# A nanobody at an acidic helix of an oxidoreductase

The target was an NAD(P)H-dependent oxidoreductase from Cyanophyceae: MVHILQIDTSPRLEHSHSRMLAREFVEKWSNYHPETQIIHRDLGLNPVPYIDATWVKAKFTPPDQYTPELAETIALSDELIDEFLAAERYVISTSMYNFSIPAVLKSYIDRIVRPRRTFAVDIKGFKGFLAEAKMRIQELATDW

The starting binder was a nanobody (VHH): EVQLVESGGGLVQAGGSLRLSCVASGITISDGVLAWYRQPPGNERDWVATIVRERIYYADSVKGRFTVSRDNAKNTLYLQMNSLEPEDTATYYCWDKFNKIWGQGTLVTVSS

In silico complex, binder last:
């Protein structure tokens, strides 16, 4: 049995090739591993707010000095990090926008990369999961 | 050296309860991502529960029957198992995600 975090990024639901590929992959995986548990993080429908001055201030403020505003923005980051760290495997469906990853995926990454929480996270796992959404990404990962 | 040592396994009748312990050394469990897994005889290792800070995640098959807790002073992770069923028979393992270390396991046998 595997605990999977599935991250979707496309703003489209029914006409998204990346969502369709991720759905097919997870369905086939679940057929071979019927006790698989999926946690779904849909960044296309529920994007993570971009980092801002409040976030930067919260990162440099000791927790015992948080105002309610600082505590709230850190709590969002902690929720995303706890969810990410709890999973065994990751399925990330994404498309390329303007020759890079989508802004919603970048904003998620900005909230989960933190000192003392995620510096030891295996970033290579992200590359493996991104390859399933686009042939171009998969070809680049293979050539490396 | 990081080590995890499970204990508390044994034979119990269906409907009974057991509490498993996982004593850690070489790490501080409040800072880690720790999990319980189980391996039924002749089967693959299955995820049971994971603790990250104050958040605890449970497999659907054990939700409501099993409870994870920890004692930071004893550096020990617990699995309280209630309403045990014969299908809960397995070797139970503690796992540390950051160091990728398994304990040796403790056998739980649930008889009808």
């Amino acid at each position: 049995m595997v605990h999977i975090l599935q991250i979707d990024t496309s703003p489209r639901l029914e006409h998204s090739h990346s969502r369709m590929l991720a759905r097919e992959f997870v369905e086939k995986w679940s057929n071979y591993h019927p006790e698989t548990q999926i946690i779904h993080r849909d960044l296309g429908l529920n994007p993570v707010p971009y980092i801002d001055a409040t976030w930067v201030k919260a990162k440099f403020t000791p927790p015992d000095q948080y105002t309610p505003e600082l505590a709230e923005t850190i709590a969002l980051s902690d929720e995303l990090i706890d969810e990410f760290l709890a999973a065994e495997r990751y399925v990330i469906s994404t498309s390329m926008y303007n020759f890079s990853i989508p802004a919603v995926l970048k904003s998620y990454i900005d909230r989960i990369v933190r000192p003392r929480r995620t510096f030891a996270v295996d970033i290579k796992g992200f590359k493996g999961f991104l390859a399933e959404a686009k042939m171009r990404i998969q070809e680049l990962a293979t050539d490396w | 050296e990081v080590q995890l040592v499970e204990s508390g396994g044994g034979l119990v009748q269906a409907g009974g309860s057991l509490r498993l312990s996982c004593v850690a050394s070489g790490i501080t469990i409040s800072d880690g991502v720790l999990a319980w897994y189980r391996q039924p005889p002749g089967n693959e290792r299955d995820w049971v529960a994971t603790i990250v800070r104050e958040r605890i995640y449970y497999a659907d098959s054990v939700k409501g029957r099993f409870t994870v807790s920890r004692d930071n002073a004893k550096n020990t992770l617990y699995l309280q198992m209630n309403s045990l069923e014969p299908e809960d028979t397995a070797t139970y393992y503690c796992w540390d995600k950051f160091n990728k270390i398994w304990g040796q396991g403790t056998l739980v046998t649930v008889s009808s």

All structures and binding effects described here were computed, and none was tested by experiment. Numbering runs sequentially along each chain, without an antibody scheme, and residues belong to the binder unless marked as the target's.

The site centered on a target helix where acidic D78, E79 and D82 lay beside nonpolar L85 and A86. The binder's CDR2 loop covered this helix, helped by CDR1 and CDR3, while framework W47 rested against target H3 and Q37. Each variant was built on the baseline, the best design up to that point, and compared with it.

## CDR2 against the helix

In V33M + R55K, the original valine touched target L85, and the arginine formed a salt bridge with target D82. Under these mutations, predicted binding was far worse, and no reliable pose emerged. Lysine keeps the charge, so the cost may have come from losing arginine's forked hydrogen-bonding group or from fitting a longer methionine.

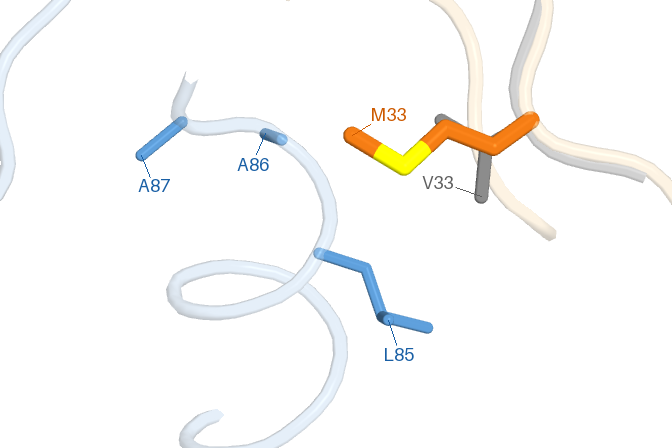
V33M is overlaid on the earlier pose, with the old side chain gray, the new one orange, and target L85, A86 and A87 blue. Throughout, dashed lines are the polar contacts of just the one model drawn; the discussion ignores those that don't recur across predictions.

V52E + R55N + Y57K + Y58F changed much of CDR2. V52 sat against target D82, L85 and A86, R55 paired with target D82, Y57 met target H3 and A86, and Y58 grazed target Q37. When it came to this set, modeled binding got much worse. The binder could not be placed with confidence. Adding a carboxylate beside target D82 while removing one of its positive partners probably invited repulsion.

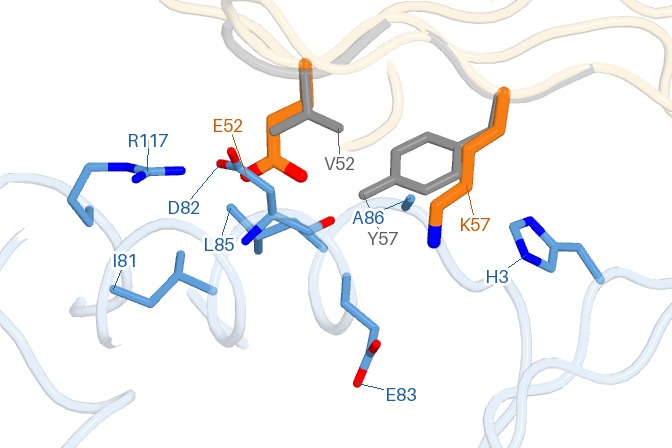
V52E and Y57K are superimposed on the earlier pose near target H3, D82, L85 and A86.

T50W + V52L + A59D + F98Y altered T50, V52 and F98 around target L85 and A86, along with A59, which brushed target Q37. This variant was predicted to bind far worse, with no dependable pose. Three side chains grew around one small patch, so crowding was a plausible cause.

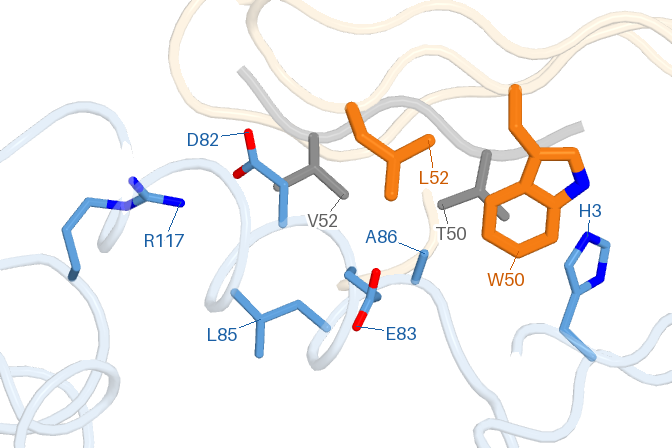
V52L and T50W are shown with target D82, E83, L85 and A86.

V52R + Y57R replaced two residues that both leaned on target A86. Set against the baseline, the variant bound much more weakly in the prediction, and its placement was uncertain. Positive charge might seem suited to an acidic helix, but these positions probably needed to cover its nonpolar part.

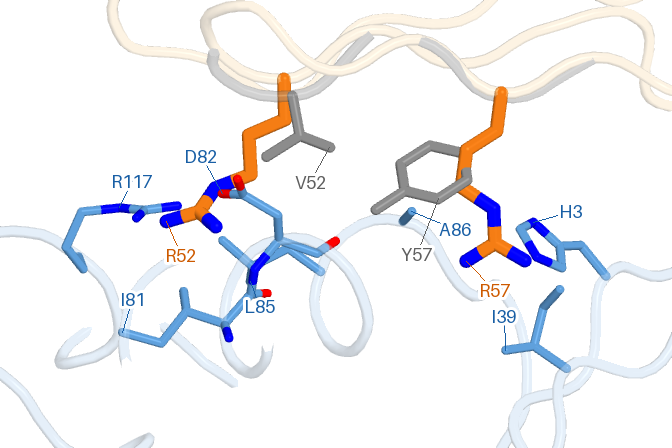
V52R and Y57R are laid onto the earlier pose beside target H3, D82, L85 and A86.

## The helix and its rim

S30D + E54D + I56V + A59W involved three residues without steady target contacts, plus A59 at the fringe of target Q37. With this change, the predicted outcome was an improvement, and the variant became the baseline.

W59 lay against target M1 and E35, Y57 gained contact with target D82, and the D60 backbone hydrogen-bonded to target Q37. The broad indole may have covered surface that alanine could not reach, although no mutation was isolated. One possible liability came along: D54 sat near the like charge of target D82.

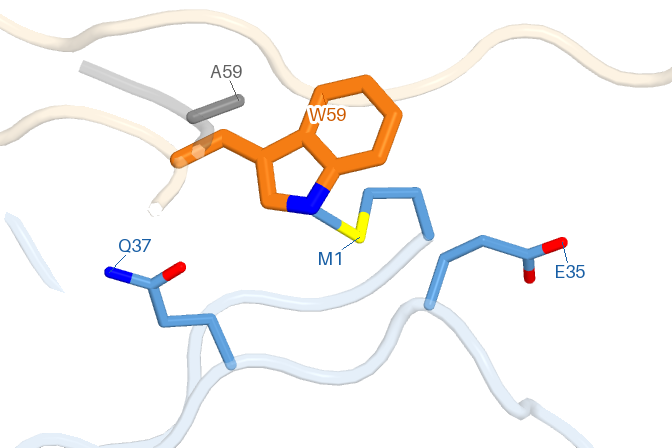
A59W is shown with target M1, E35 and Q37.

V52S + R53K + Y57F + Y58F returned to the helix. V52 covered target L85 and A86, R53 bridged target D78 and D82, Y57 hydrogen-bonded to the backbone of target E83, and Y58's backbone bonded to target Q37. Under these mutations, computed binding was worse.

S52 hydrogen-bonded to target D82 and R117 but gave up the nonpolar contacts. K53 kept only the bridge to target D78, and F57, lacking a hydroxyl, lost the bond to target E83. The new polar contacts apparently did not repay these losses.

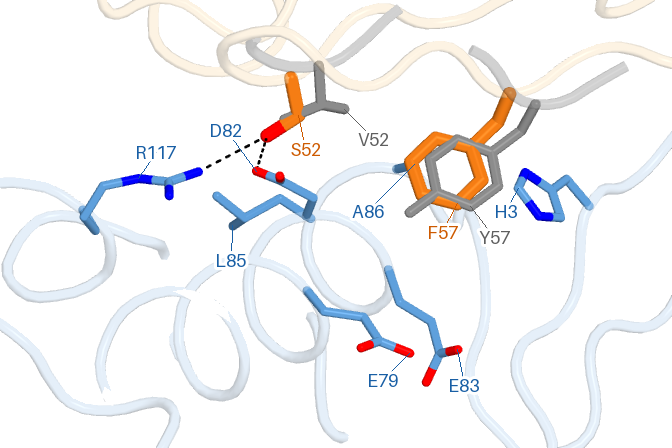
Y57F and V52S are shown among target D82, E83, L85, A86 and R117.

D54E + F98N reverted the aspartate near target D82 and removed a ring that touched target L85. For this pair, predicted binding got far better, and both mutations were carried forward into a new baseline.

Neither new side chain held a steady target contact. Elsewhere, V33 reached target M1, W47 reached target V2, and Y37 traded its hydrogen bond with target E88 for one to the backbone of target M1. Relief of repulsion, a better fit against the target's N-terminus, or both could explain the gain.

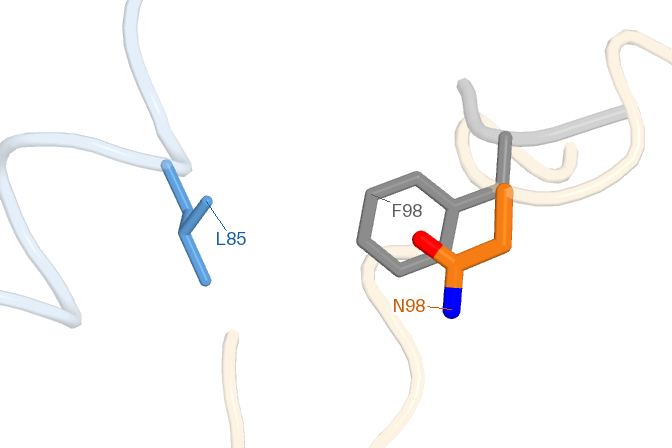
F98N is shown beside target L85.

## Between the helix and the target's N-terminus

In V33I + A35R + R55K + Y57L, V33 had touched target M1 and L85, A35 had skimmed target M1, and R55 had bridged to target D82. Y57 had spanned target V2, I39, D82, E83 and A86. The variant was expected to bind far worse and yielded no trustworthy pose. Arginine may not have fitted an alanine's space, and leucine probably could not match tyrosine's reach.

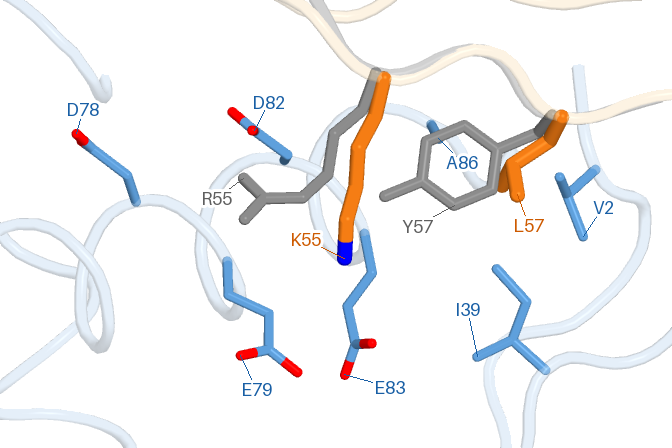
Y57L and R55K are overlaid on the earlier pose with target V2, I39, E79, D82 and E83.

T50I + R53K + R55G + Y57F changed the threonine against target M1 and A86, both arginines on target D82, and the tyrosine bonded to target E83. Compared with the baseline, modeled binding was much weaker, and the pose was unresolved. A likely reason was that several polar links to the helix were weakened or removed together.

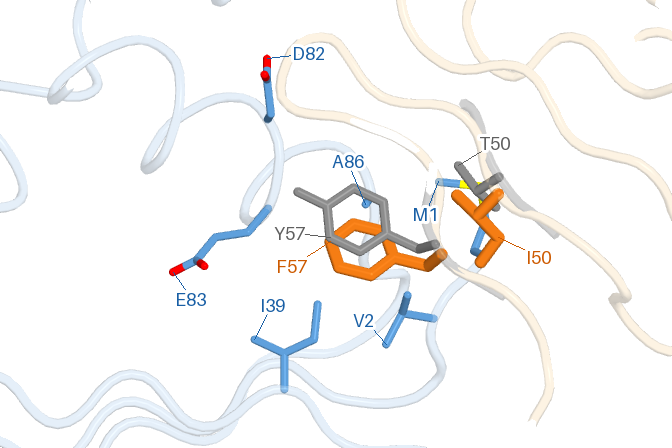
Y57F and T50I are superimposed on the earlier pose near target M1, D82, E83 and A86.

In Y58I + K100Y, Y58 had bonded to target Q37 through its backbone, while K100 had no lasting target contact. The change led to a large predicted decline.

I58 kept the backbone bond, and Y100 found no steady partner. However, the recently gained contacts of V33, Y37 and W47 with target M1 and V2 disappeared. Contacts at the mutated positions did not explain the result, which suggested an indirect effect on how the binder sat.

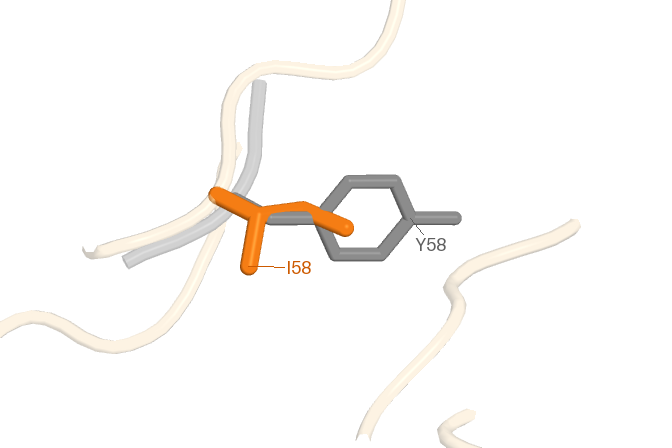
Y58I is shown with no target residue near enough to draw.

V33P + V52Y + W59V + W95V affected V33 and W95 on target M1, V52 on the target helix, and W59 on target E35. Under this combination, predicted binding was far worse, without a credible pose. Two broad rings were lost, a bulky one entered a compact site, and proline restricted the backbone; any of these might have hurt.

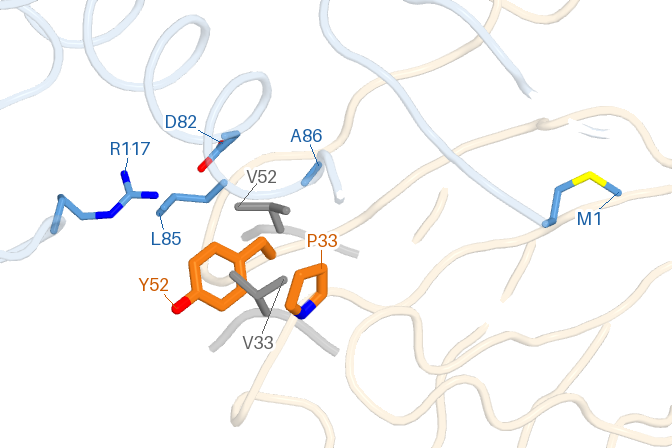
V52Y and V33P are shown with target M1, D82, L85 and A86.

T50F + V52T changed two neighbors that shared target A86. Here, computed binding got much worse, and no convincing arrangement was found. As with the earlier tryptophan, a ring may have been too large at position 50. Threonine resembles valine in shape, but its hydroxyl may have been costly to bury against nonpolar surface.

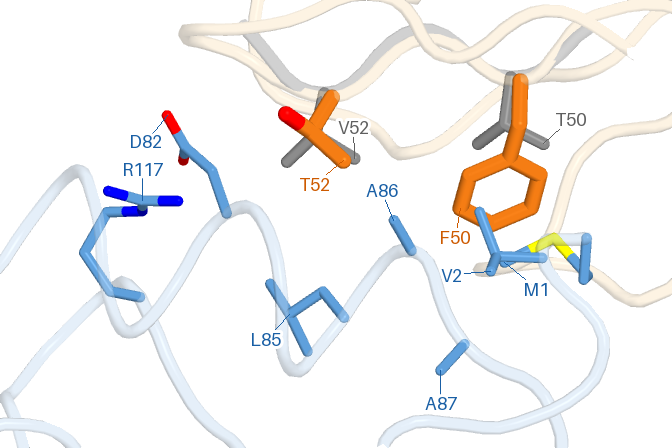
V52T and T50F are laid onto the earlier pose beside target M1, D82, L85 and A86.

## The salt bridges and their neighbors

R53S + R55F + Y57R + Y58F removed both arginines paired with target D82, along with the tyrosines at target E83 and Q37. This variant was predicted to bind far worse and could not be positioned reliably. An arginine at 57 apparently could not stand in for the lost salt bridges and aromatic packing.

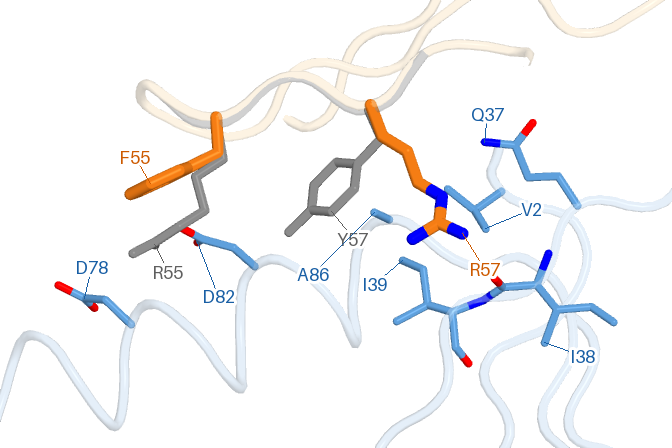
Y57R and R55F are overlaid on the earlier pose with target V2, I39, D78, D82 and A86.

R53K + Y58L replaced the arginine spanning target D78 and D82 and the tyrosine whose backbone met target Q37. Relative to the baseline, expected binding was much weaker, with no secure pose. Lysine had held only one of those bridges in an earlier variant. The result also echoed the variant containing Y58I, hinting that a ring at 58 supported the binder's shape.

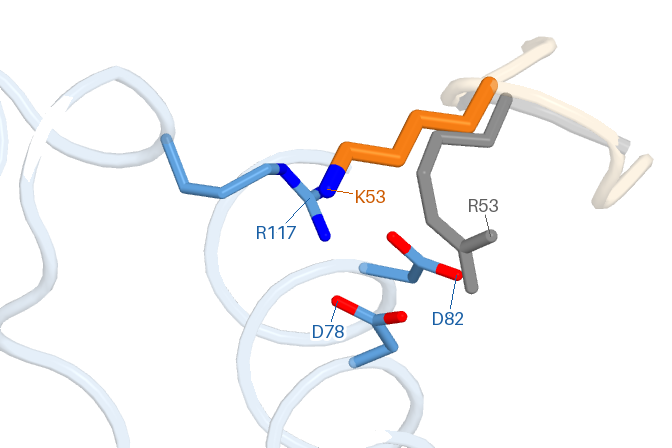
R53K is superimposed on the earlier pose near target D78, D82 and R117.

V52G + R53K + R55K + K100R altered three residues gathered around target D82, plus K100, which had no steady partner. The predicted outcome of this change was a decline.

G52 only grazed target D82. K53 and K55 formed salt bridges with target D78 and E79, respectively, but their bridges to target D82 gave way to backbone hydrogen bonds. Y57 lost its bond to target E83, and R100 made no steady contact. Keeping the charges seemed insufficient once the packing and bridge geometry had changed.

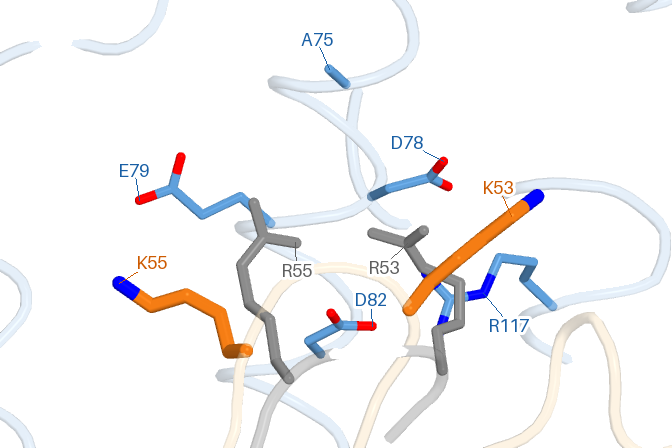
R53K and R55K are shown with target D78, E79, D82 and R117.

## CDR3 and the end of the helix

In T28I + G32A + W59A + K97Y, the first two positions had no stable target contacts. W59 rested on target E35, and K97 touched target M1 while hydrogen-bonding to the backbone of target L85. Under these mutations, modeled binding was far worse.

The binder adopted a different pose, with Y97 against target P68 and E69 and A59 just reaching target D64. Removing two anchors together may have released it from the original site.

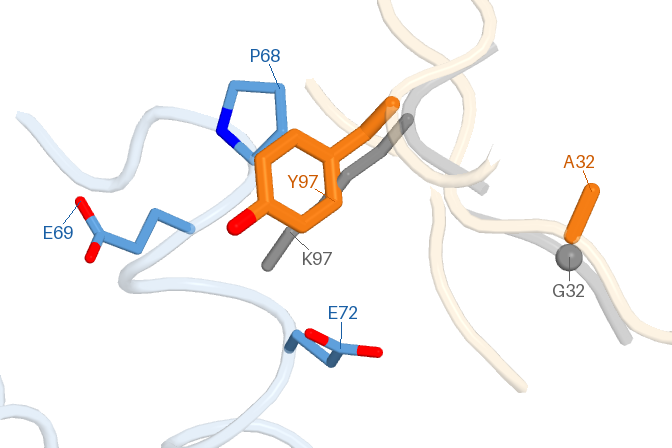
K97Y and G32A are shown with target P68, E69 and E72, with the old binder laid onto the new pose.

Y57M + K97R exchanged the side chains bonded to the target backbone at E83 and L85. With this pair, predicted binding got far worse, and the pose remained in doubt. Methionine lacks tyrosine's ring and hydroxyl, and arginine's wider tip may have fitted poorly where lysine's had sat.

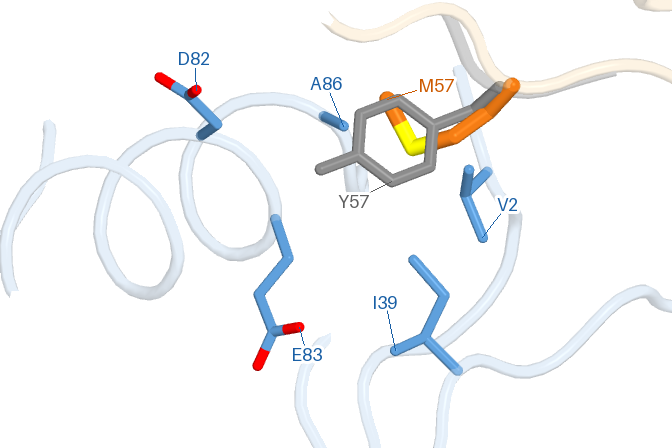
Y57M is overlaid on the earlier pose among target V2, I39, D82, E83 and A86.

V33I + R53W + R55K + K97L changed V33 and K97, both at target M1 and L85, and the two arginines at target D82. The variant bound far worse in the prediction, with no well-defined placement. Tryptophan cannot form R53's salt bridges, and leucine's side chain cannot donate a hydrogen bond, so lost polar anchoring was a reasonable explanation.

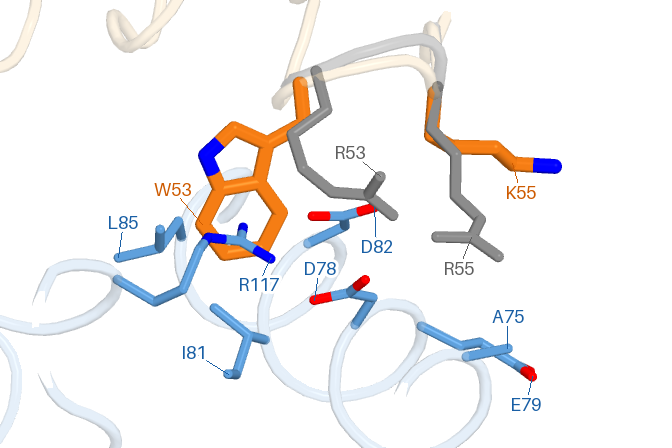
R53W and R55K are laid onto the earlier pose near target D78, E79, D82 and R117.

## The whole interface

The best design was the baseline established by D54E + F98N, and it was predicted to bind far better than the start, with a confidently modeled interface. Because position 54 had reverted, its net mutations were S30D + I56V + A59W + F98N.

Its sequence was: EVQLVESGGGLVQAGGSLRLSCVASGITIDDGVLAWYRQPPGNERDWVATIVRERVYYWDSVKGRFTVSRDNAKNTLYLQMNSLEPEDTATYYCWDKNNKIWGQGTLVTVSS

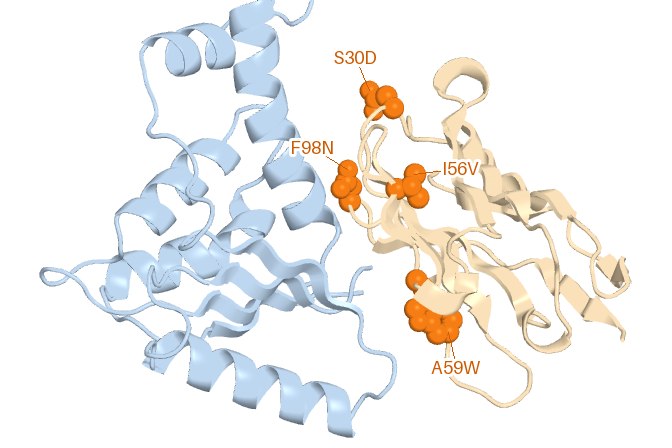
The final complex is shown with the target pale blue, the binder pale orange, and side chains that differ from the start as orange spheres.

Mutations always came in groups, so preferences at single positions remained inferences. On the acidic side of the helix, the predictions favored arginines at 53 and 55, sharing target D82. Around target L85 and A86 they favored compact T50 and nonpolar V52, with Y57 and K97 supplying both packing and hydrogen bonds to the target backbone. V33, W47 and W95 gave target M1 nonpolar company, while Y37 bonded to its backbone. At the rim, the favored combination had tryptophan at 59, tyrosine at 58, glutamate at 54 and asparagine at 98, with D60 holding target Q37.

The predictions disfavored variants with large rings at 50, charge, polarity or a different size at 52, replacements for Y57 or K97, or aliphatic residues at 58. Even lysine in place of either arginine appeared only in poorer variants. Overall, they favored keeping the central contacts on the helix intact and adjusting the residues around them.